Questions and answers on a nanobody against a DUF6221 family protein

Q: What does the binder face?

A: The most distinctive residue of the site is an isoleucine on a helix, a greasy side chain in a neighbourhood crowded with acids. It belongs to a DUF6221 family protein from Actinomycetes, and the sequence used here may be only one domain of it. The binder is a nanobody, a single antibody domain that reaches its target mainly through three loops, CDR1 to CDR3. Structures and effects alike are computed by a structural model; they are plausible, but no experiment has checked them.

The target sequence is: MDELITFLRERLDEDERVASTAGDGGDCGTWTTTGETVDFDQYEISGFHPSTGAHVARHDPARTLREVEAKKRILDELEGFIAEAEDLPQDERNADKAEGFGILRLMALPYSDHPAYQEEWRP

The starting nanobody is: EVQLVESGGGLVQTGDSLRLSCAASGSTDHIAVMAWFRQAPGKQRELVARVGSYGNTRYADFAKVRFTISRDTAKQTVYLQMSSLRPEDTAVYYCAVAKLAKLYWGQGTQVTVSS

Co-folded model of the target and the binder:
Amino acid sequence: MDELITFLRERLDEDERVASTAGDGGDCGTWTTTGETVDFDQYEISGFHPSTGAHVARHDPARTLREVEAKKRILDELEGFIAEAEDLPQDERNADKAEGFGILRLMALPYSDHPAYQEEWRP
Amino acid sequence: EVQLVESGGGLVQTGDSLRLSCAASGSTDHIAVMAWFRQAPGKQRELVARVGSYGNTRYADFAKVRFTISRDTAKQTVYLQMSSLRPEDTAVYYCAVAKLAKLYWGQGTQVTVSS
């Protein structure tokens, strides 16, 4: 279980680094699309199928940074929830720990193609 | 292994302020949450406040107005600023950290508020 939490922190840090360095340090990483063109702030590229361009623009670095921040806050809450379960009666303790680790496993699913992902974490 | 050292407790009068400090040392990587708990004589230990690695805070109802938790990540130190102290705040105050979903506890510091 320590490995799952460490894995999640490392994946979120990596996502943050990639998003932060995209488009001049992340703060100007808002992308838009019109027709076959995607505007990446510093330059634009044309020739996209419109549905592909829409997907690209929807998942810009600014959105990724907001998602990472939210997920790191969720991780803090889950680690606290699991840690504090040690003060509960044993039957409630086991249930709360299983619930918390279940949510951690769900959070790890987006990274299931990463080489360090362990298949025993799959929910 | 994480070691926690609390300081700042003592005897004060009703209405006084105190600031508790807790420094974490040893294996301080991956500390997700730093928190303060308290235990009054004959009562169960209870959460006072906690703060996550992003600065997200949570307070017990009795603490929301009068107490402020803060965290200095560079020093791996958590603080509890207590204002308008009342005799019912008399307790041993414990620092705790959550690391990899486990709690680690300090030795506690006594706060006594006289009427």
């Amino acid at each position: 279980m320590d490995e799952l939490i460490t894995f999640l922190r490392e994946r979120l840090d990596e996502d943050e680094r990639v998003a932060s360095t995209a488009g001049d340090g992340g703060d100007c990483g808002t992308w838009t699309t019109t027709g076959e063109t995607v505007d990446f702030d510093q330059y634009e590229i044309s020739g996209f199928h419109p549905s592909t361009g829409a997907h690209v623009a929807r998942h810009d670095p600014a959105r990724t940074l907001r998602e990472v921040e939210a997920k790191k806050r969720i991780l803090d809450e889950l680690e606290g929830f699991i840690a504090e379960a040690e003060d509960l009666p044993q039957d409630e303790r086991n249930a709360d720990k299983a619930e918390g680790f279940g949510i951690l496993r769900l959070m790890a699913l987006p990274y299931s193609d990463h080489p360090a992902y362990q298949e025993e974490w799959r929910p | 292994e994480v070691q926690l050292v609390e300081s700042g407790g003592g005897l004060v009068q009703t209405g006084d302020s105190l600031r508790l400090s807790c420094a974490a040392s040893g294996s301080t990587d991956h500390i997700a949450v730093m928190a303060w708990f308290r235990q009054a004589p004959g009562k169960q230990r209870e959460l006072v406040a906690r703060v996550g690695s992003y600065g997200n805070t949570r307070y017990a109802d009795f603490a929301k107005v009068r107490f402020t938790i803060s965290r200095d990540t560079a020093k791996q130190t958590v603080y509890l600023q207590m204002s308008s102290l009342r005799p019912e705040d008399t307790a041993v105050y414990y620092c705790a950290v959550a690391k990899l979903a486990k709690l680690y506890w300090g030795q506690g510091t006594q706060v006594t508020v006289s009427s």

Q: How does the starting design sit on the target?

A: The isoleucine is the target's I5, and in the model the binder's L100, in CDR3, rests against it. Next to L100, the binder's A101 touches the target's I82, and both residues make backbone hydrogen bonds to the target's E79. In CDR2, the binder's R50 forms salt bridges with the target's E77 and E84, while Y54 lies against K72 and R73. Binder residues are numbered sequentially along the chain. Each trial below changes the parent, meaning the best design so far.

Q: Trial 1 makes the mutation R58→L in CDR2, where the binder's R58 has no steady contact with the target. Assess whether the variant is likely to gain or lose affinity for the target.

A: Likely neither; affinity probably holds, and the parent stays as it was. L58 has no steady contact either, so swapping a charged side chain for a greasy one probably changes little here.

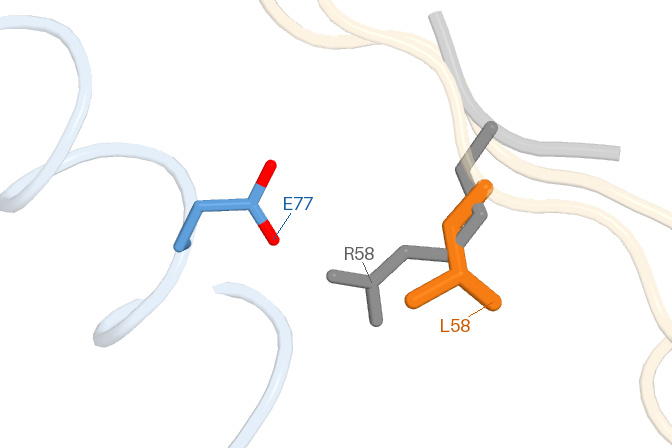
Close-up of R58→L, with the old side chain in gray, the new one in orange and the target's E77 in blue. The close-ups each come from a single predicted structure, whose polar contacts are dashed; the discussion ignores those that don't recur across predictions.

Q: Trial 2 makes the mutation R50→L in CDR2. The parent's R50 pairs with the target's E77 and E84 and also lies against E84. I'd welcome your opinion on whether this pushes the affinity of the binder up or down.

A: Down, by prediction, so the parent is kept. The model no longer finds a placement it trusts. Leucine has no charge to offer the two glutamates, which is the likely reason.

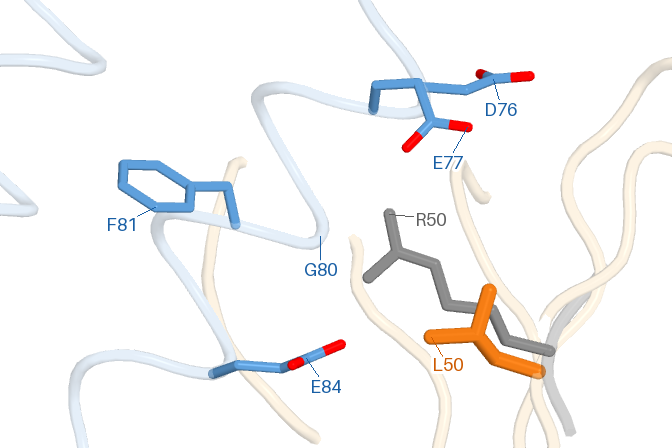
Close-up of R50→L with the target's D76, E77, G80, F81 and E84.

Q: Trial 3 makes the mutation L103→I in CDR3, where the binder's L103 touches the target's A83. Does it help or hurt?

A: Neither, the model suggests, and the parent is unchanged. I103 still touches A83 and reaches E86 as well, while the binder's Y54 gains a hydrogen bond to the target's K72. Leucine and isoleucine are alike in size and greasiness, which fits the small effect.

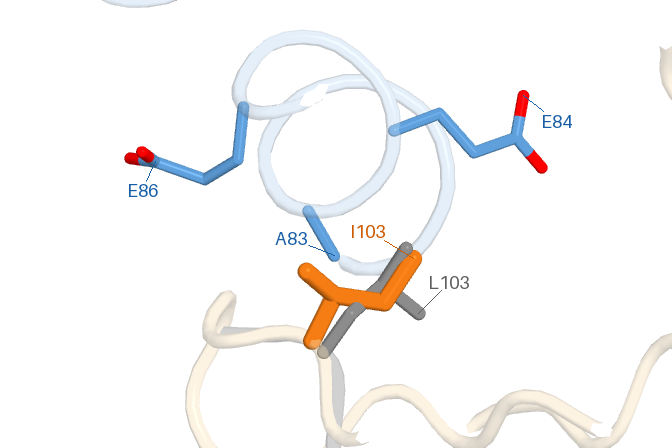
Close-up of L103→I with the target's A83, E84 and E86.

Q: Trial 4 makes the mutation A98→K in CDR3. The binder's A98 makes only slight contact with the target's E79, G80 and A83. In what direction, if any, would this move binding to the target?

A: Downward, and by a large predicted margin; the parent stays. No reliable pose comes out of the model. A nearby glutamate might seem to invite a lysine, but the side chain is probably too long for a spot that held an alanine.

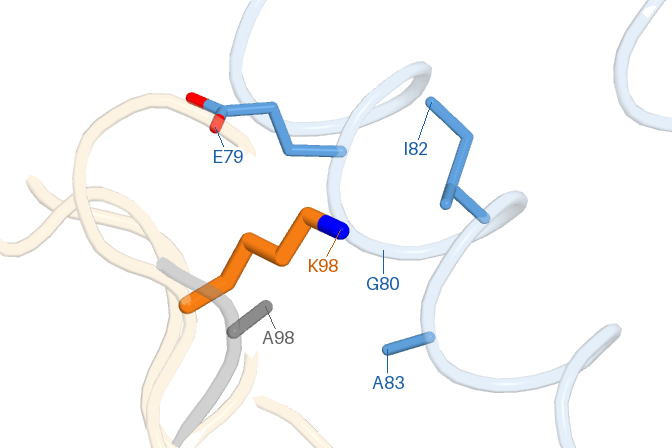
Close-up of A98→K with the target's E79, G80, I82 and A83.

Q: Trial 5 makes the mutation Y54→F in CDR2, where the binder's Y54 lies against the target's K72 and R73. Is the variant likely to gain or lose affinity for the target?

A: Likely neither; the predicted affinity holds and the parent remains. F54 keeps both neighbours and adds contact with E69. The aromatic ring is still there, so losing the hydroxyl seems to matter little.

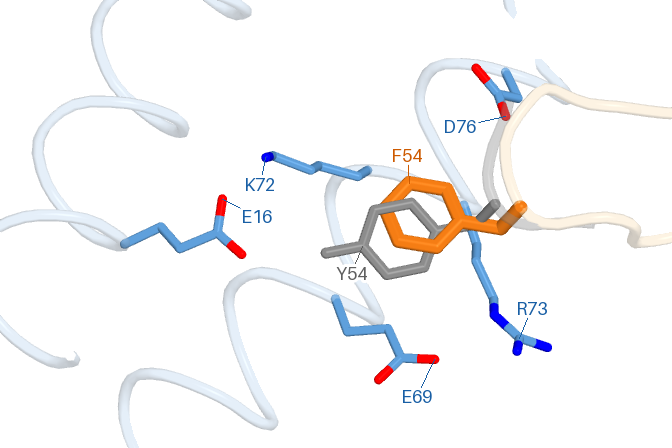
Close-up of Y54→F with the target's E16, E69, K72, R73 and D76.

Q: Trial 6 makes the mutation R58→H in CDR2, at the same binder position as trial 1, still without a steady target contact. Would you say this pushes the affinity up or down?

A: Neither direction, it seems from the model, and the parent carries on. H58 finds no steady partner, just as L58 did not, so the side chain here probably has little to act on.

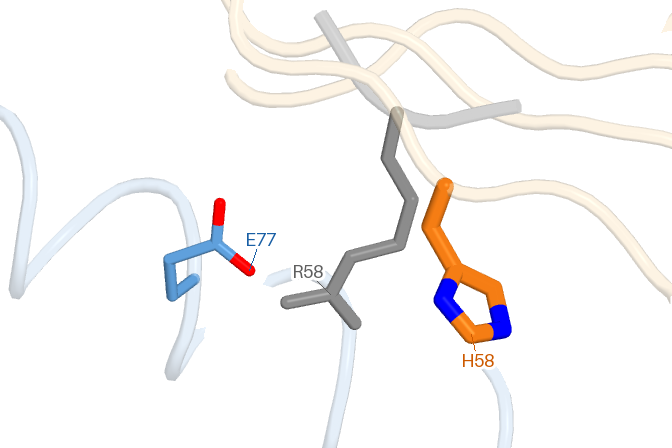
Close-up of R58→H with the target's E77.

Q: Trial 7 makes the mutation R50→K in CDR2. As before, the parent's R50 pairs with the target's E77 and E84. Does the change help or hurt?

A: Neither, by prediction; the parent stays. K50 keeps a salt bridge with E84 but not the one with E77. Unlike leucine, lysine keeps the positive charge, and that is probably why it is tolerated.

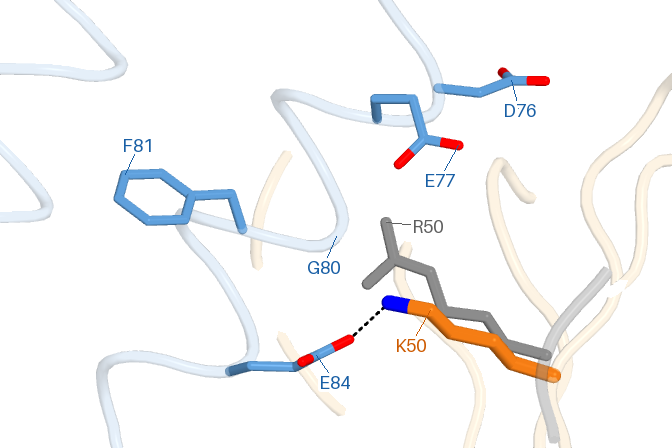
Close-up of R50→K with the target's D76, E77, G80, F81 and E84.

Q: Trial 8 makes the mutation A101→N in CDR3. The binder's A101 touches the target's I82 and makes a backbone hydrogen bond to E79. In what direction, if any, would this move binding?

A: Downward, with a large predicted loss, so the parent is kept. The model cannot settle the complex with any confidence. Asparagine is bigger and more polar than alanine, a likely poor match for a place beside an isoleucine.

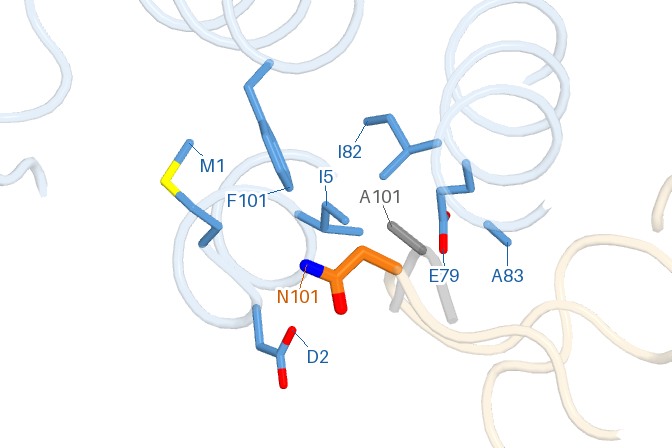
Close-up of A101→N with the target's M1, D2, I5, E79, I82, A83 and F101.

Q: Trial 9 makes the mutation Y54→R in CDR2, where the parent's Y54 lies against the target's K72 and R73. Assess whether the variant is likely to gain or lose affinity.

A: Likely to gain affinity, so Y54→R is carried forward into a new parent. R54 forms salt bridges with the target's E16 and E69 and lies along E69, K72 and R73, while the binder's N56 now touches R73. Pairing with two acids probably outweighs the cost of sitting near K72, which has the same charge.

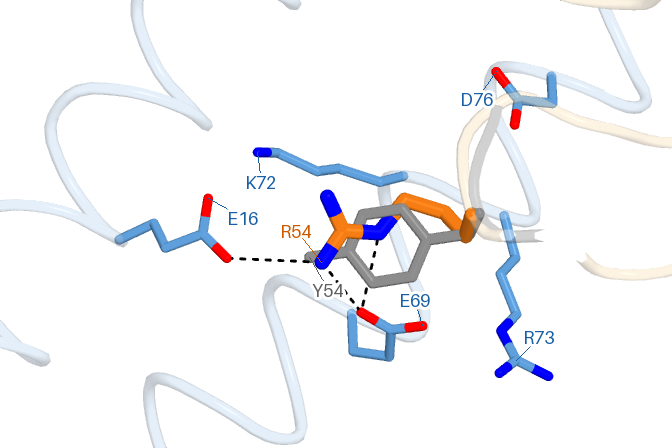
Close-up of Y54→R with the target's E16, E69, K72, R73 and D76.

Q: Trial 10 adds the mutation H30→Y in CDR1. The parent's H30 has no steady contact with the target. What is your opinion: does this push the affinity up or down?

A: Up, the model predicts, and H30→Y joins Y54→R in the parent. Y30 lies against the target's R9 and forms a hydrogen bond to D13. A larger aromatic side chain with a hydroxyl probably gives this part of the loop a hold that it lacked.

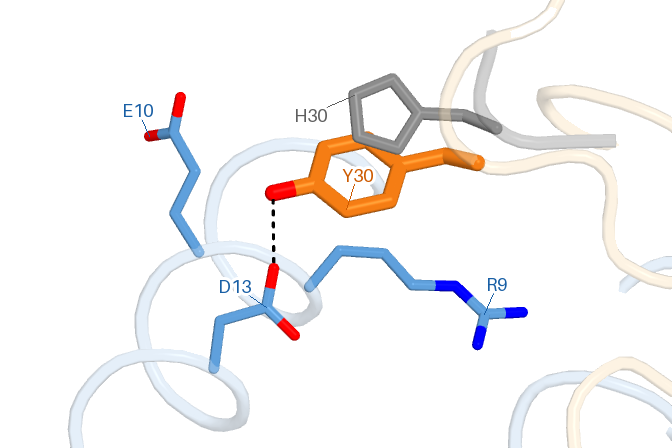
Close-up of H30→Y with the target's R9, E10 and D13.

Q: Trial 11 makes the mutation A32→R in CDR1, where the binder's A32 touches the target's D76 and E79. Does it help or hurt?

A: It hurts, with a large predicted loss, and the parent stays. The model offers no dependable pose. The charge would suit two acidic neighbours, so the likelier problem is size, as arginine is far bulkier than alanine.

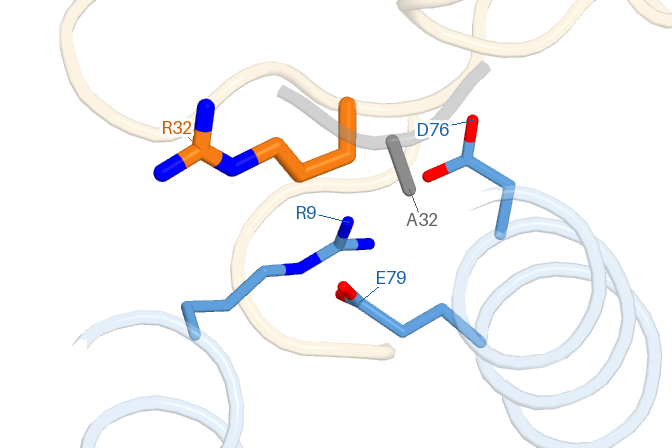
Close-up of A32→R with the target's R9, D76 and E79.

Q: Trial 12 makes the mutation R58→D in CDR2. In the current parent, the binder's R58 does have a partner, a salt bridge with the target's E77. In what direction, if any, would this move binding to the target?

A: Upward, by prediction, and R58→D is carried forward. Yet D58 has no steady contact, and the salt bridge from this position is gone. The contacts do not explain the gain, and an acid facing an acidic target would not be an obvious choice.

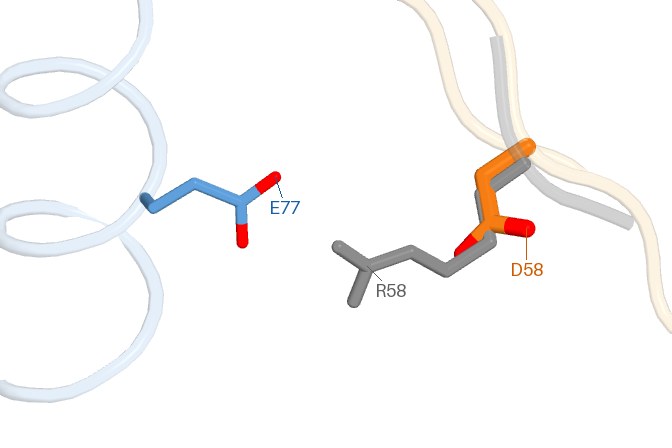
Close-up of R58→D with the target's E77.

Q: Trial 13 makes the mutation L103→R in CDR3, where the binder's L103 touches the target's A83. Is the variant likely to gain or lose affinity?

A: Likely neither; affinity is expected to hold, and the parent is unchanged. R103 leaves A83, lies against E84 and forms a salt bridge with D87, and the binder's R50 gains a salt bridge with E84. The new charge pairs may simply offset the lost greasy contact.

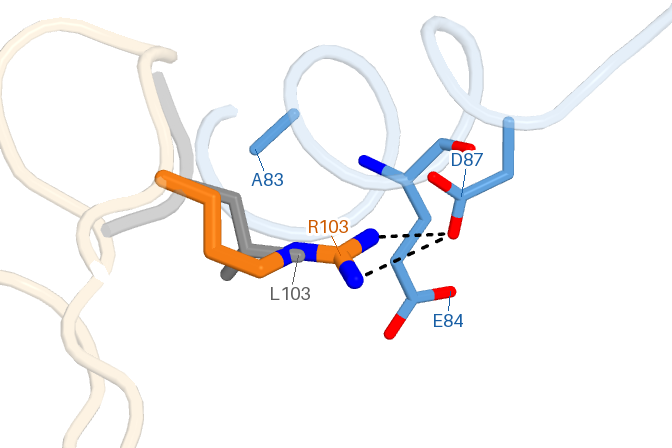
Close-up of L103→R with the target's A83, E84 and D87.

Q: Trial 14 makes the mutation L100→V in CDR3. The binder's L100 touches the target's D2 and I5, and its backbone bonds to E79. Up or down for affinity, in your opinion?

A: Down, and the predicted loss is large; the parent stays. V100 keeps all of those contacts. The one listed loss is elsewhere, where the binder's Y30 no longer touches the target's E10. That seems too little to account for so big a drop, so the cause remains open.

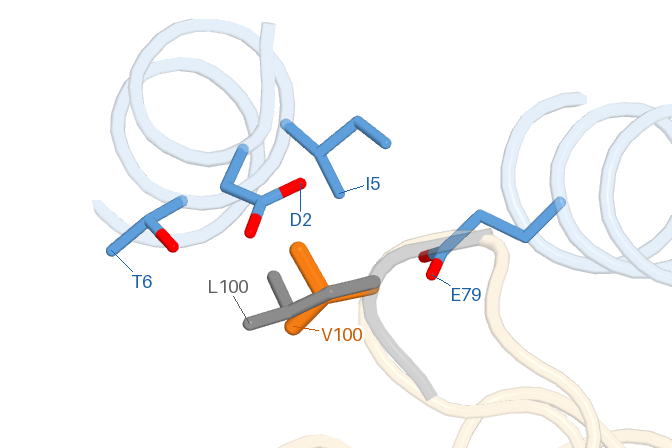
Close-up of L100→V with the target's D2, I5, T6 and E79.

Q: Trial 15 makes the mutation A98→V in CDR3, where the parent's A98 only grazes the target's G80 and A83. Does it help or hurt?

A: It helps, the model predicts, and A98→V enters the parent. V98 lies against E79, G80 and A83, and the neighbouring A101 gains contact with E79. Valine is a little larger than alanine and still greasy, so it probably fills the spot without the length and charge of the lysine in trial 4.

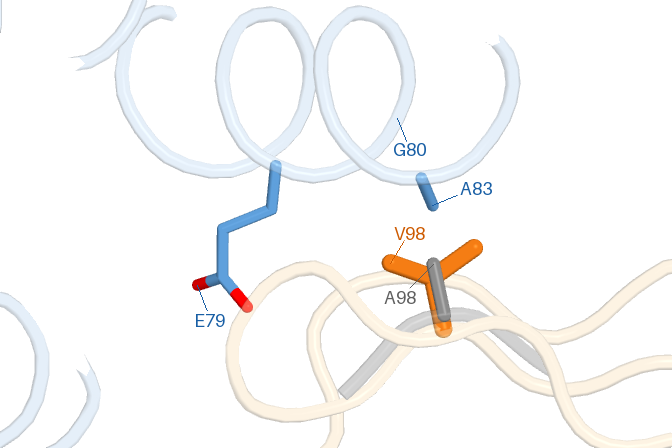
Close-up of A98→V with the target's E79, G80 and A83.

Q: Trial 16 returns to the mutation R50→K in CDR2, now in a parent whose R50 pairs with the target's E77 alone. In what direction, if any, would this move binding?

A: No direction; predicted binding stays put, and so does the parent. K50 keeps the salt bridge with E77. As in trial 7, keeping the positive charge is probably what matters.

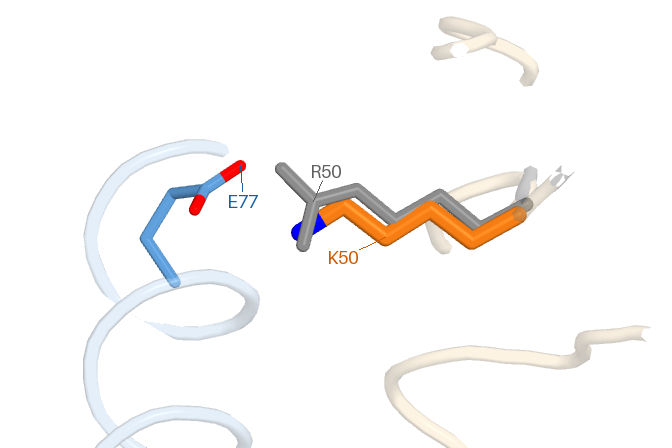
Close-up of R50→K with the target's E77.

Q: Trial 17 makes the mutation R50→S in CDR2, at the same salt bridge with the target's E77. Assess whether the variant is likely to gain or lose affinity.

A: Likely to lose affinity, and by a wide margin, so the parent is kept. The modelled complex has no trustworthy pose. Serine is short and uncharged, so it probably cannot replace the pairing with E77.

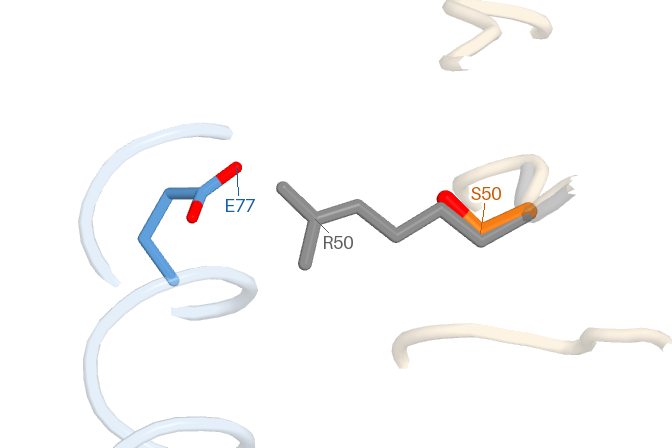
Close-up of R50→S, the variant laid onto the earlier design's pose, with the target's E77.

Q: Trial 18 makes the mutation A101→G in CDR3. The parent's A101 touches the target's E79 and I82 and makes a backbone hydrogen bond to E79. Does this push the affinity up or down?

A: Down, by prediction, and the parent stays. G101 keeps the bond to E79 and adds one between its backbone and that of A83, but the side-chain contacts are gone. Losing alanine's small greasy methyl group probably costs more than the extra bond returns.

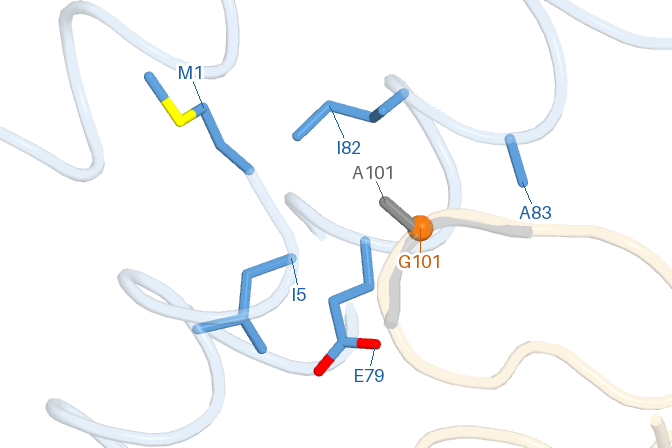
Close-up of A101→G with the target's M1, I5, E79, I82 and A83.

Q: Trial 19 makes the mutation L100→G in CDR3, where the binder's L100 touches the target's D2 and I5 and its backbone bonds to E79. Does it help or hurt?

A: Neither, the model suggests, and the parent is unchanged. G100 keeps the backbone bond but loses the contacts with D2 and I5. The binder's Y30 gains contact with T6, while V98 loses A83. Set beside the large loss with valine, this is puzzling, and the contacts do not resolve it.

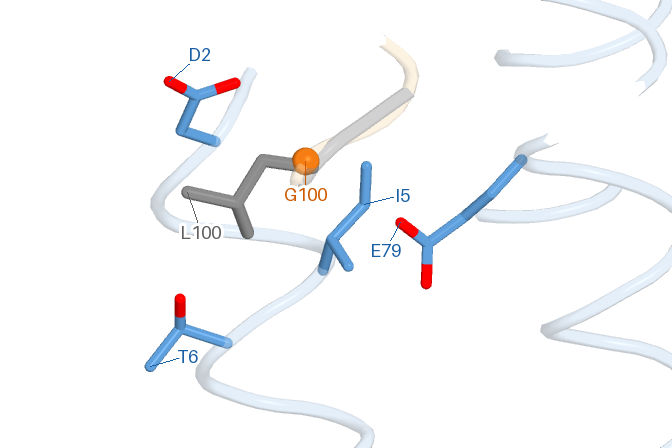
Close-up of L100→G with the target's D2, I5, T6 and E79.

Q: Which design comes out best overall?

A: The parent left standing after trial 19, which carries H30→Y, Y54→R, R58→D and A98→V. It is predicted to bind far better than the starting design, and its modelled interface is confident.

The final nanobody is: EVQLVESGGGLVQTGDSLRLSCAASGSTDYIAVMAWFRQAPGKQRELVARVGSRGNTDYADFAKVRFTISRDTAKQTVYLQMSSLRPEDTAVYYCAVVKLAKLYWGQGTQVTVSS

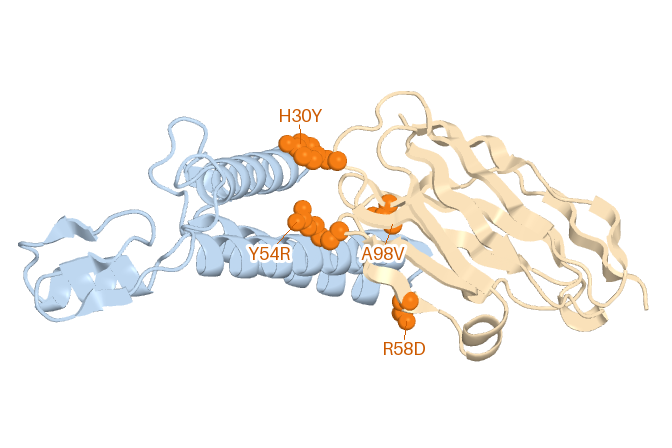
The whole final complex, with the target in pale blue, the binder in pale orange and the side chains that differ from the start as orange spheres.

Q: What does this target want from a binder?

A: The predictions favor positive charge in CDR2, set against the target's acids. Position 50 needs it: lysine does as well as arginine, while leucine and serine both lose. At position 54, arginine reaches E16 and E69 and is favored over tyrosine, with phenylalanine merely equal to tyrosine. Charge is no cure-all, though, since lysine at 98 and arginine at 32 both fare far worse.

Where the loops sit close to the helices, small side chains are favored. Alanine suits 32 and 101, where glycine at 101 gives up too much and asparagine is far worse. Valine suits 98. In CDR1, a tyrosine at 30 is favored for its contacts around R9 and D13.

Some positions teach less. Position 103 accepts leucine, isoleucine or arginine. Aspartate at 58 is favored for no visible reason, while leucine and histidine there, tried in the starting design, change little. At 100, leucine is a safe choice and valine one to avoid, but glycine's tolerance leaves the role of that side chain in doubt.